Side-chain swaps in a minibinder against a heme-degrading domain-containing protein

The target was a heme-degrading domain-containing protein from Lacrimispora sp.

Target sequence: MEEILEKIEDLKKQQEQLVFQDFQEETAWVIGSRIREQAVEKNYPVTISITLGRRRLFYCSMPGTAPINDDWIRRKENTVYKFHKSSYEMSLYMQLKQDEIGRRYGLDCAEYAAAGGAVPLILKNSGVVGAVTVSGLAENEDHDLVVGVIKDYLSARAVLKPDK

Starting binder: SLEGLSPAERERAERDARRRRLVRERDELQRRVIAAIKATPPGTPKGRRFRELAESILFFPVRVERGEAFIADTERRLAEIERM

In silico complex, binder last:
Amino acid sequence: MEEILEKIEDLKKQQEQLVFQDFQEETAWVIGSRIREQAVEKNYPVTISITLGRRRLFYCSMPGTAPINDDWIRRKENTVYKFHKSSYEMSLYMQLKQDEIGRRYGLDCAEYAAAGGAVPLILKNSGVVGAVTVSGLAENEDHDLVVGVIKDYLSARAVLKPDK
Amino acid sequence: SLEGLSPAERERAERDARRRRLVRERDELQRRVIAAIKATPPGTPKGRRFRELAESILFFPVRVERGEAFIADTERRLAEIERM
């Protein structure tokens, strides 16, 4: 139980580091395509979705996925938009409380999932404005795939600072 | 299995292999450009040109049908900046 609480705190700190300075349609194409590149490299059967204000800017299904993955995408995204936390953080919180998201919060379990793979899209000075979501792997792996690509993107953007 | 892949599965595997090679080439070019940025005095026209090139690489997700052309063009642009 202390291990779960520590992981939750780690995810909160991680989320604070995943902040975009700007985000446009092309940004979603780049992020989504980079997730797809990872999936091709590792032969991952994943579905990838990026939404900004619930507007779908990227959607891609890899071989080996099924229609149930589309339902997982929607349910994980809804959790991010409802709580402004990653669906992995919410999964760990439900484990910590020994509860489930529908009962605890009076939500339709067909429309929400506390399962890792959806990460808040955070814009500086605006907060959570969207979600980057993957479905098809174990929940920690879905989450880590998204976070890894976002971190790499933000690190590359930092090198491009125009201030000199 | 004895047969392995269908014709469609084979074609997808071949496209995926080519795409993996292009991804590696793009990422190697990006490492070279980033190294050039770090080796160039800040605030110079040459440094700005390298940063512009790095940005174009960042915003290029590899696509099979355009990847070779993008790599070749990027190598040409890198060489031009190096000569500045």

All structures and effects on binding described here were computed, and none was measured.

The first variant combined R19S, E55A, F59I and P61F. The original residues touched target V40, L160, E26/V30 and S33, respectively. Predicted affinity decreased. The variant could not be placed reliably on the target, leaving the responsible swap unknown.

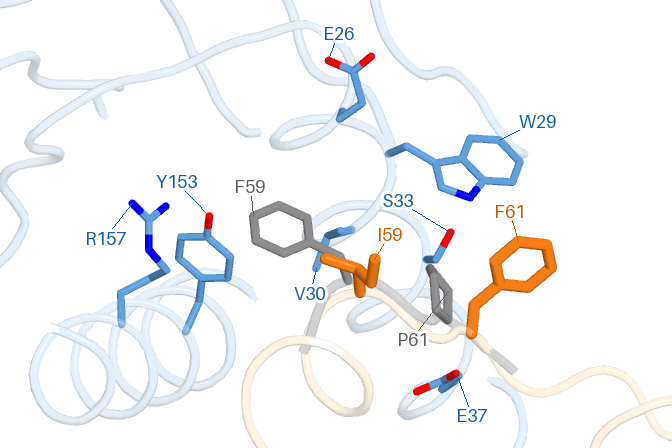
P61F and F59I near target E26, V30 and S33, with old side chains gray, new ones orange and target residues blue. Here and below, any dashes link polar atoms that lie close in one sampled model; the text follows the consensus of the predictions, so the two can differ.

R26N, E55L and P61S replaced a salt bridge partner of target E37 and the residues against target L160 and S33. This was predicted to destabilize the complex greatly. No dependable binding arrangement emerged, though neutral asparagine could not have kept the salt bridge.

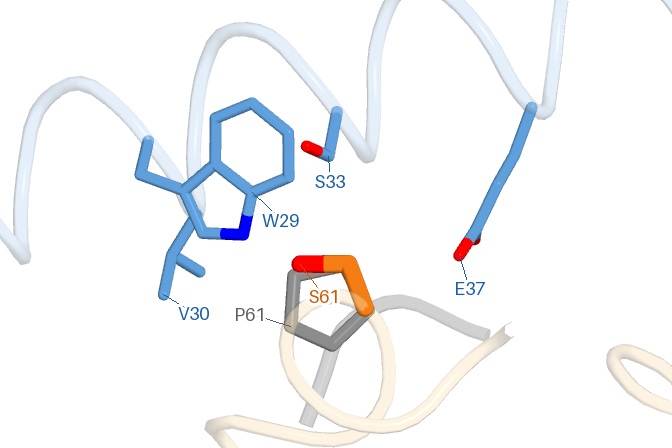
P61S overlaid on the earlier design's pose, near target W29, V30 and S33.

E55T and I57N altered the second helix, where E55 met target L160 and the I57 backbone hydrogen-bonded to target R34. Predicted affinity fell. Both new residues only grazed those partners, and binder I37 lost target V159, perhaps outweighing the packing that binder A54 and L58 gained on L160.

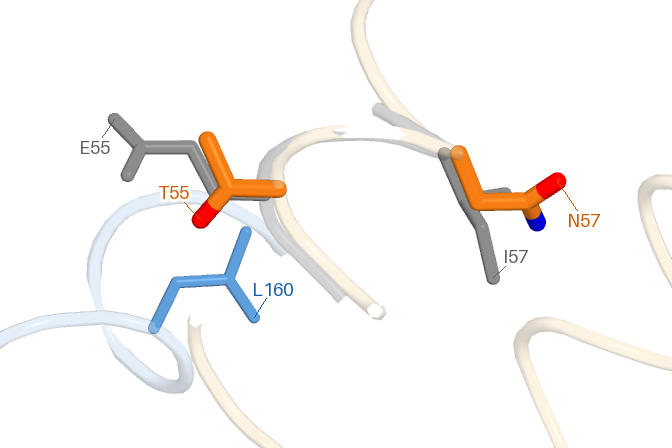
E55T and I57N beside target L160.

Next came V23S, G43Q, E55N and F59W. V23 had rested on target E37, E55 on L160 and F59 on E26 and V30, while G43 had no steady partner. Predicted affinity dropped sharply, and the modelled complex was too uncertain to show why.

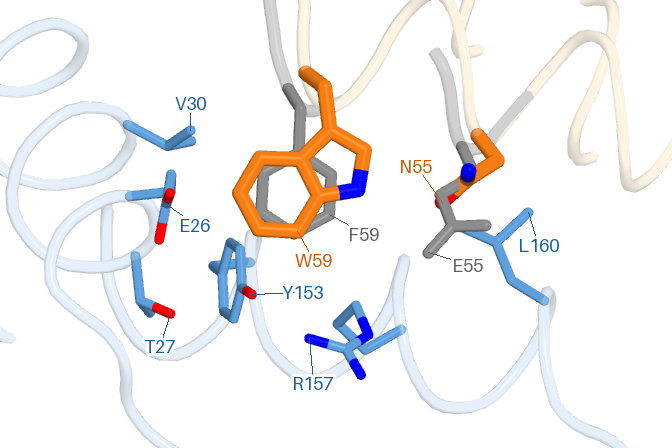
F59W and E55N near target E26, V30 and L160.

R19F, I34L and E55L changed residues lying against target V40, V159 and L160, with R19 also close to the like-charged target R36. Predicted affinity increased, making this the best design so far. F19 packed on target E37 and V40, L34 on A156 and V159, and L55 on L160. Removing a repulsion and matching nonpolar surfaces probably helped, although E55L had also appeared in a losing combination.

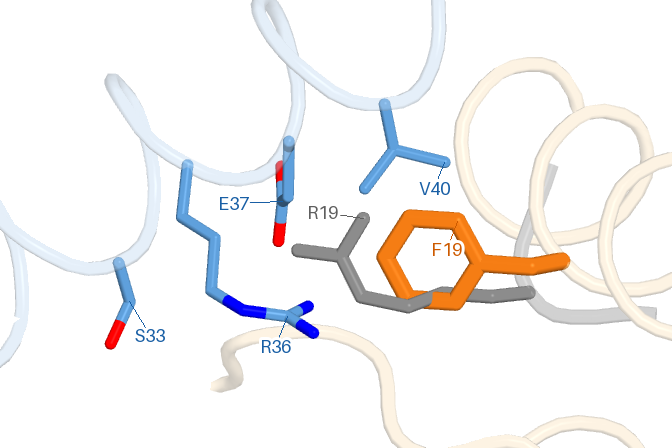
R19F among target S33, R36, E37 and V40.

On that background, R20K and A54G replaced an arginine hydrogen-bonded to the backbone of target V40 and E41 and an alanine against target L160. The pair was predicted to stabilize the complex greatly, and both were kept. K20 packed on V40 and E41 without those bonds, while binder L58 gained contact with L160. Glycine may have made room for this, but neither swap was tested alone.

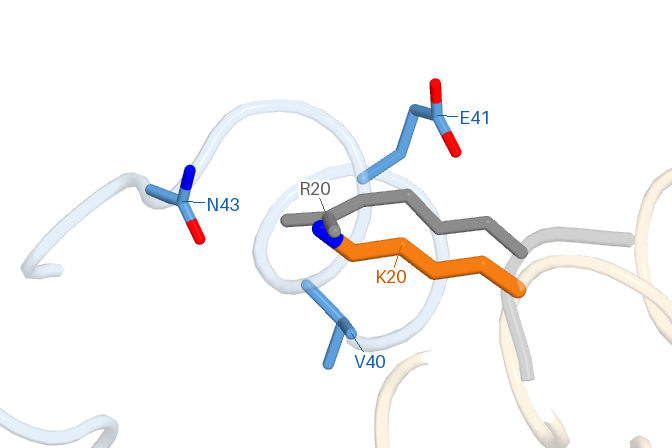
R20K beside target V40, E41 and N43.

K20Y, R51Y, F59Y and R63F placed aromatic rings at four sites. K20 had touched target V40 and E41, R51 had met L160, K161 and D163, F59 had covered E26 and V30, and R63 had skimmed W29. A large decrease in predicted affinity followed. F63 gained packing on target W29 and S33, but Y20 lost V40 and Y51 lacked arginine's hydrogen bond and salt bridge, losses that may have mattered more.

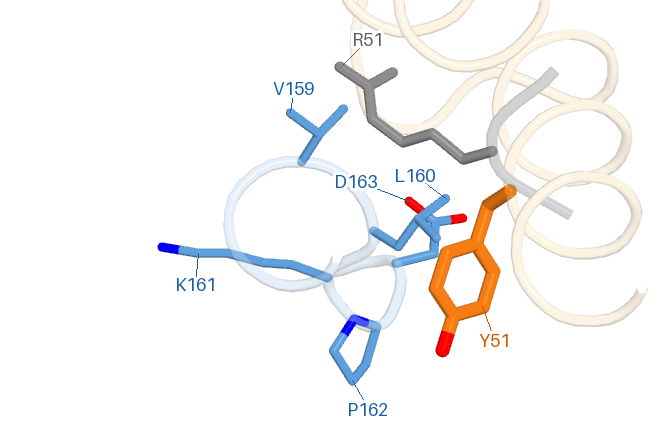
R51Y near target L160, K161, P162 and D163.

D16K and A17E changed residues without steady contacts, while the accompanying F59M and P61V changed those against target E26/V30 and W29/S33. Predicted affinity rose, and all four entered the best design so far. K16 packed on target V40 and hydrogen-bonded to N43, V61 added V30, and the backbone of binder F60 bonded to target R34. M59 kept the same partners and E17 found none, so positions 16 and 61 seemed the likelier contributors.

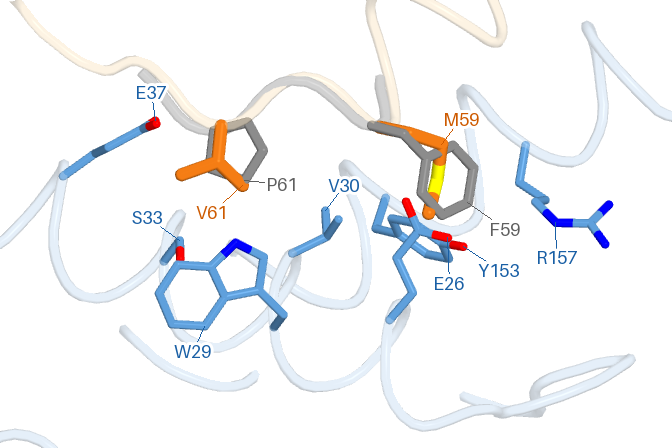
F59M and P61V near target E26, W29, V30 and S33.

In the variant with R24S, L34A, R51G and V62L, R24 had formed a salt bridge with target E41, L34 and R51 had shared target L160, and V62 had brushed target E37. The swaps were predicted to destabilize the complex severely. S24 lost its partner, A34 and G51 scarcely reached the target, and L62 added nothing. Shortening side chains probably left target V159 and L160 poorly covered.

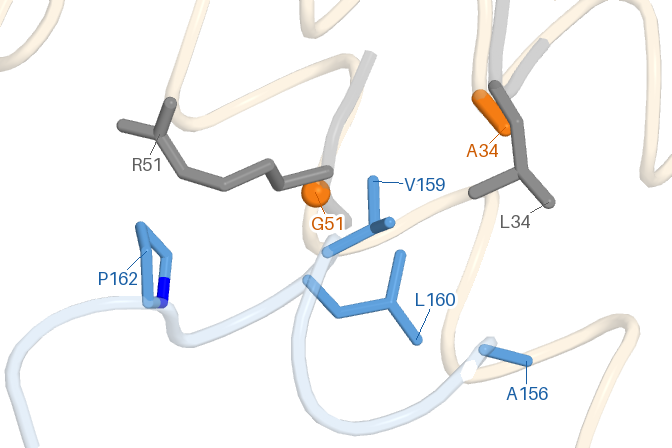
L34A and R51G facing target V159 and L160.

K20E, G54E and L55V affected a lysine against target V40 and E41, a glycine just reaching L160, and a leucine on L160 and K161. Predicted affinity decreased steeply. The binder's placement was uncertain, but repulsion between E20 and target E41 was one plausible cause.

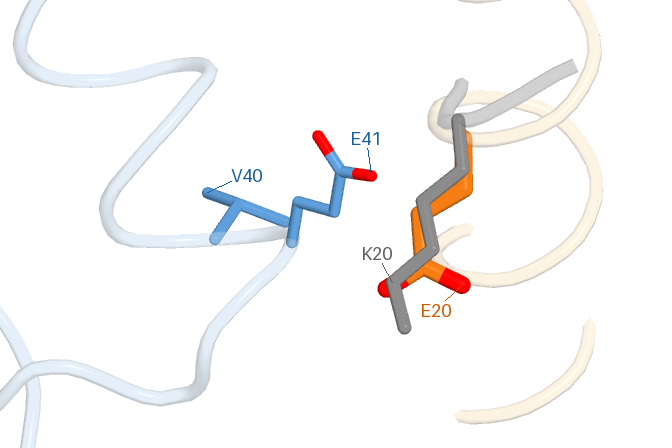
K20E beside target V40 and E41.

M59N and M84L replaced the methionine on target E26 and V30 and the terminal residue, which had no steady contact. Predicted affinity was essentially unchanged, and neither was adopted. N59 only grazed target V30 and R34 and L84 found no partner, suggesting that close packing at 59 was dispensable.

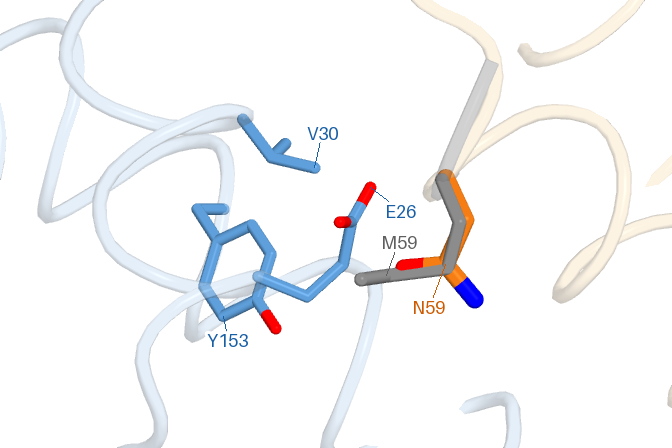
M59N near target E26, V30 and Y153.

F19L, Q30K, L34Q and I37Y all lay in the first helix. F19 had touched target E37 and V40, while Q30, L34 and I37 bordered target V159 or L160. Predicted affinity fell substantially. Y37 added hydrogen bonds to target K161 and D163, but L19 lost E37, and binder positions 30, 34 and 58 all lost L160. The polar gains apparently did not make up for the lost packing.

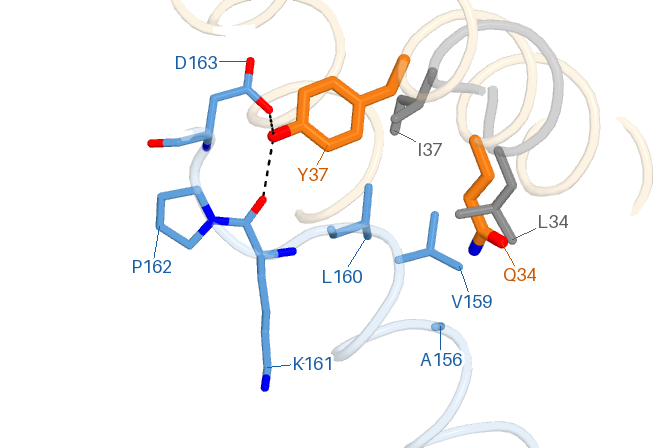
I37Y and L34Q near target V159, L160, K161 and D163.

K16D, F19R and K20R restored three starting residues around target V40, alongside M59H at the contact with target E26 and V30. This combination was predicted to destabilize the complex. R20 regained hydrogen bonds and H59 made only light contacts. D16 lost the bond to target N43 and R19 again approached target R36, either of which could have contributed.

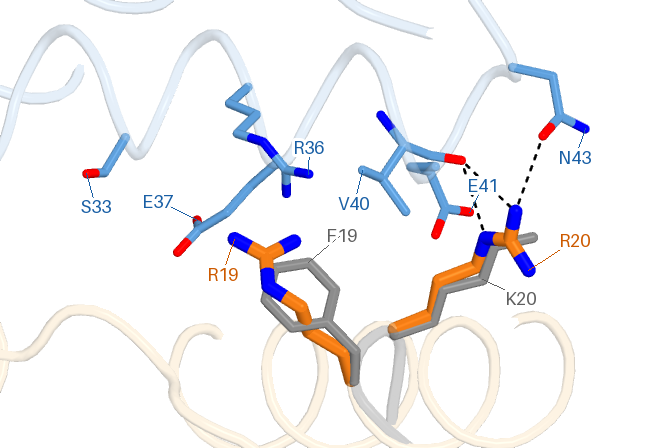
K20R and F19R near target R36, V40, E41 and N43.

R24H and R51K changed the salt bridge partner of target E41 and a residue resting on target L160. Predicted affinity held about level, so the best design so far stood. H24 hydrogen-bonded to E41, and K51 added a hydrogen bond to target K161 and a salt bridge to D163. Binder L55 lost its packing, however, perhaps cancelling those gains.

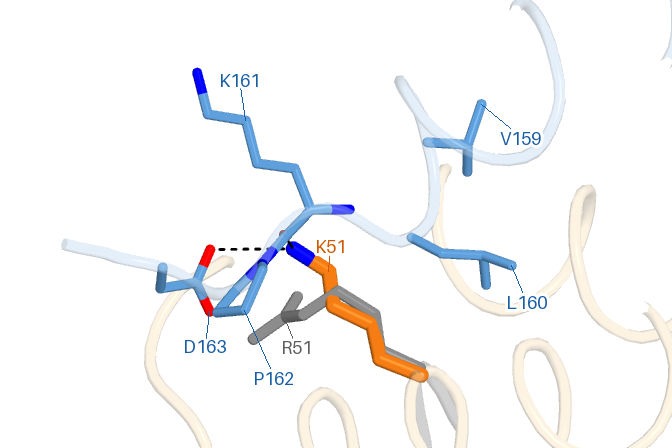
R51K near target L160, K161 and D163.

F19D, G54P, L55F and M59F altered contacts with target E37/V40, L160, L160/K161 and E26/V30, respectively. Predicted affinity declined markedly. With no trustworthy model of the complex, explanations were tentative: aspartate could have repelled target E37, and proline could have distorted the second helix.

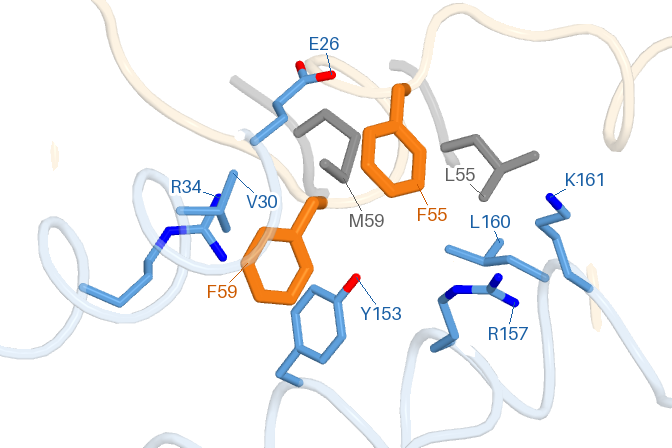
M59F and L55F overlaid on the earlier design's pose, near target E26, V30, L160 and K161.

L58W and V61M enlarged the residues against target Y153, R157 and L160 and against target W29, V30 and S33. The result was a large drop in predicted affinity. W58 added target A156, but M61 lost V30, and the backbones of binder I57 and F60 lost their bonds to target R34. The extra bulk may have pushed this segment out of position.

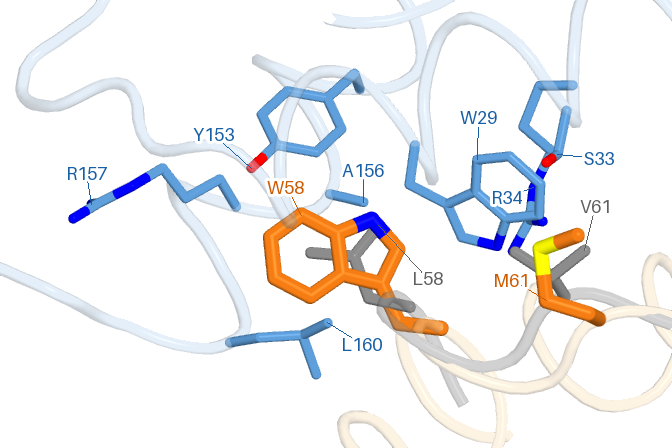
L58W and V61M near target W29, S33, R34 and Y153.

The best design overall carried D16K, A17E, R19F, R20K, I34L, A54G, E55L, F59M and P61V. Its predicted affinity was far higher than at the start, and its interface was modelled with confidence.

Final binder: SLEGLSPAERERAERKERFKRLVRERDELQRRVLAAIKATPPGTPKGRRFRELGLSILMFVVRVERGEAFIADTERRLAEIERM

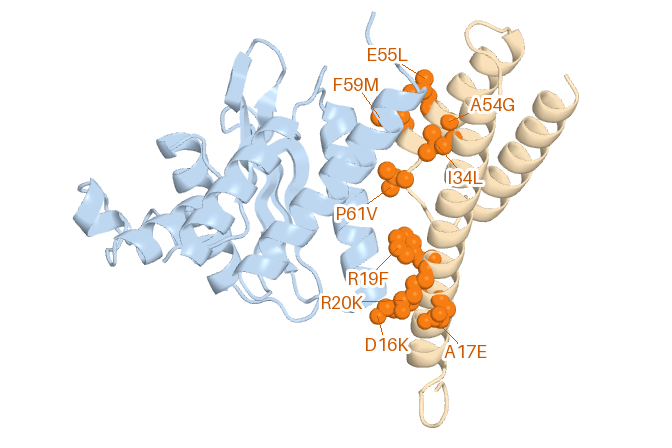
The final complex, with the target pale blue, the binder pale orange and side chains differing from the start as orange spheres.

Although swaps were always tested in groups, the predictions favored a consistent pattern. Around target E37, V40, E41 and N43, they favored phenylalanine at binder position 19 and lysines at 16 and 20, with R24 and R26 supplying salt bridges. Target V159 and L160 suited aliphatic side chains at binder positions 34, 37, 55 and 58, with glycine at 54 and a long basic residue at 51. Valine at 61 fitted target W29, V30 and S33, beside backbone hydrogen bonds from binder residues 57, 58 and 60 to target R34, while 59 tolerated asparagine. The predictions disfavored combinations that put arginine near target R36, acids near target E37 or E41, small or polar residues at binder position 34, or extra bulk at 58 and 61.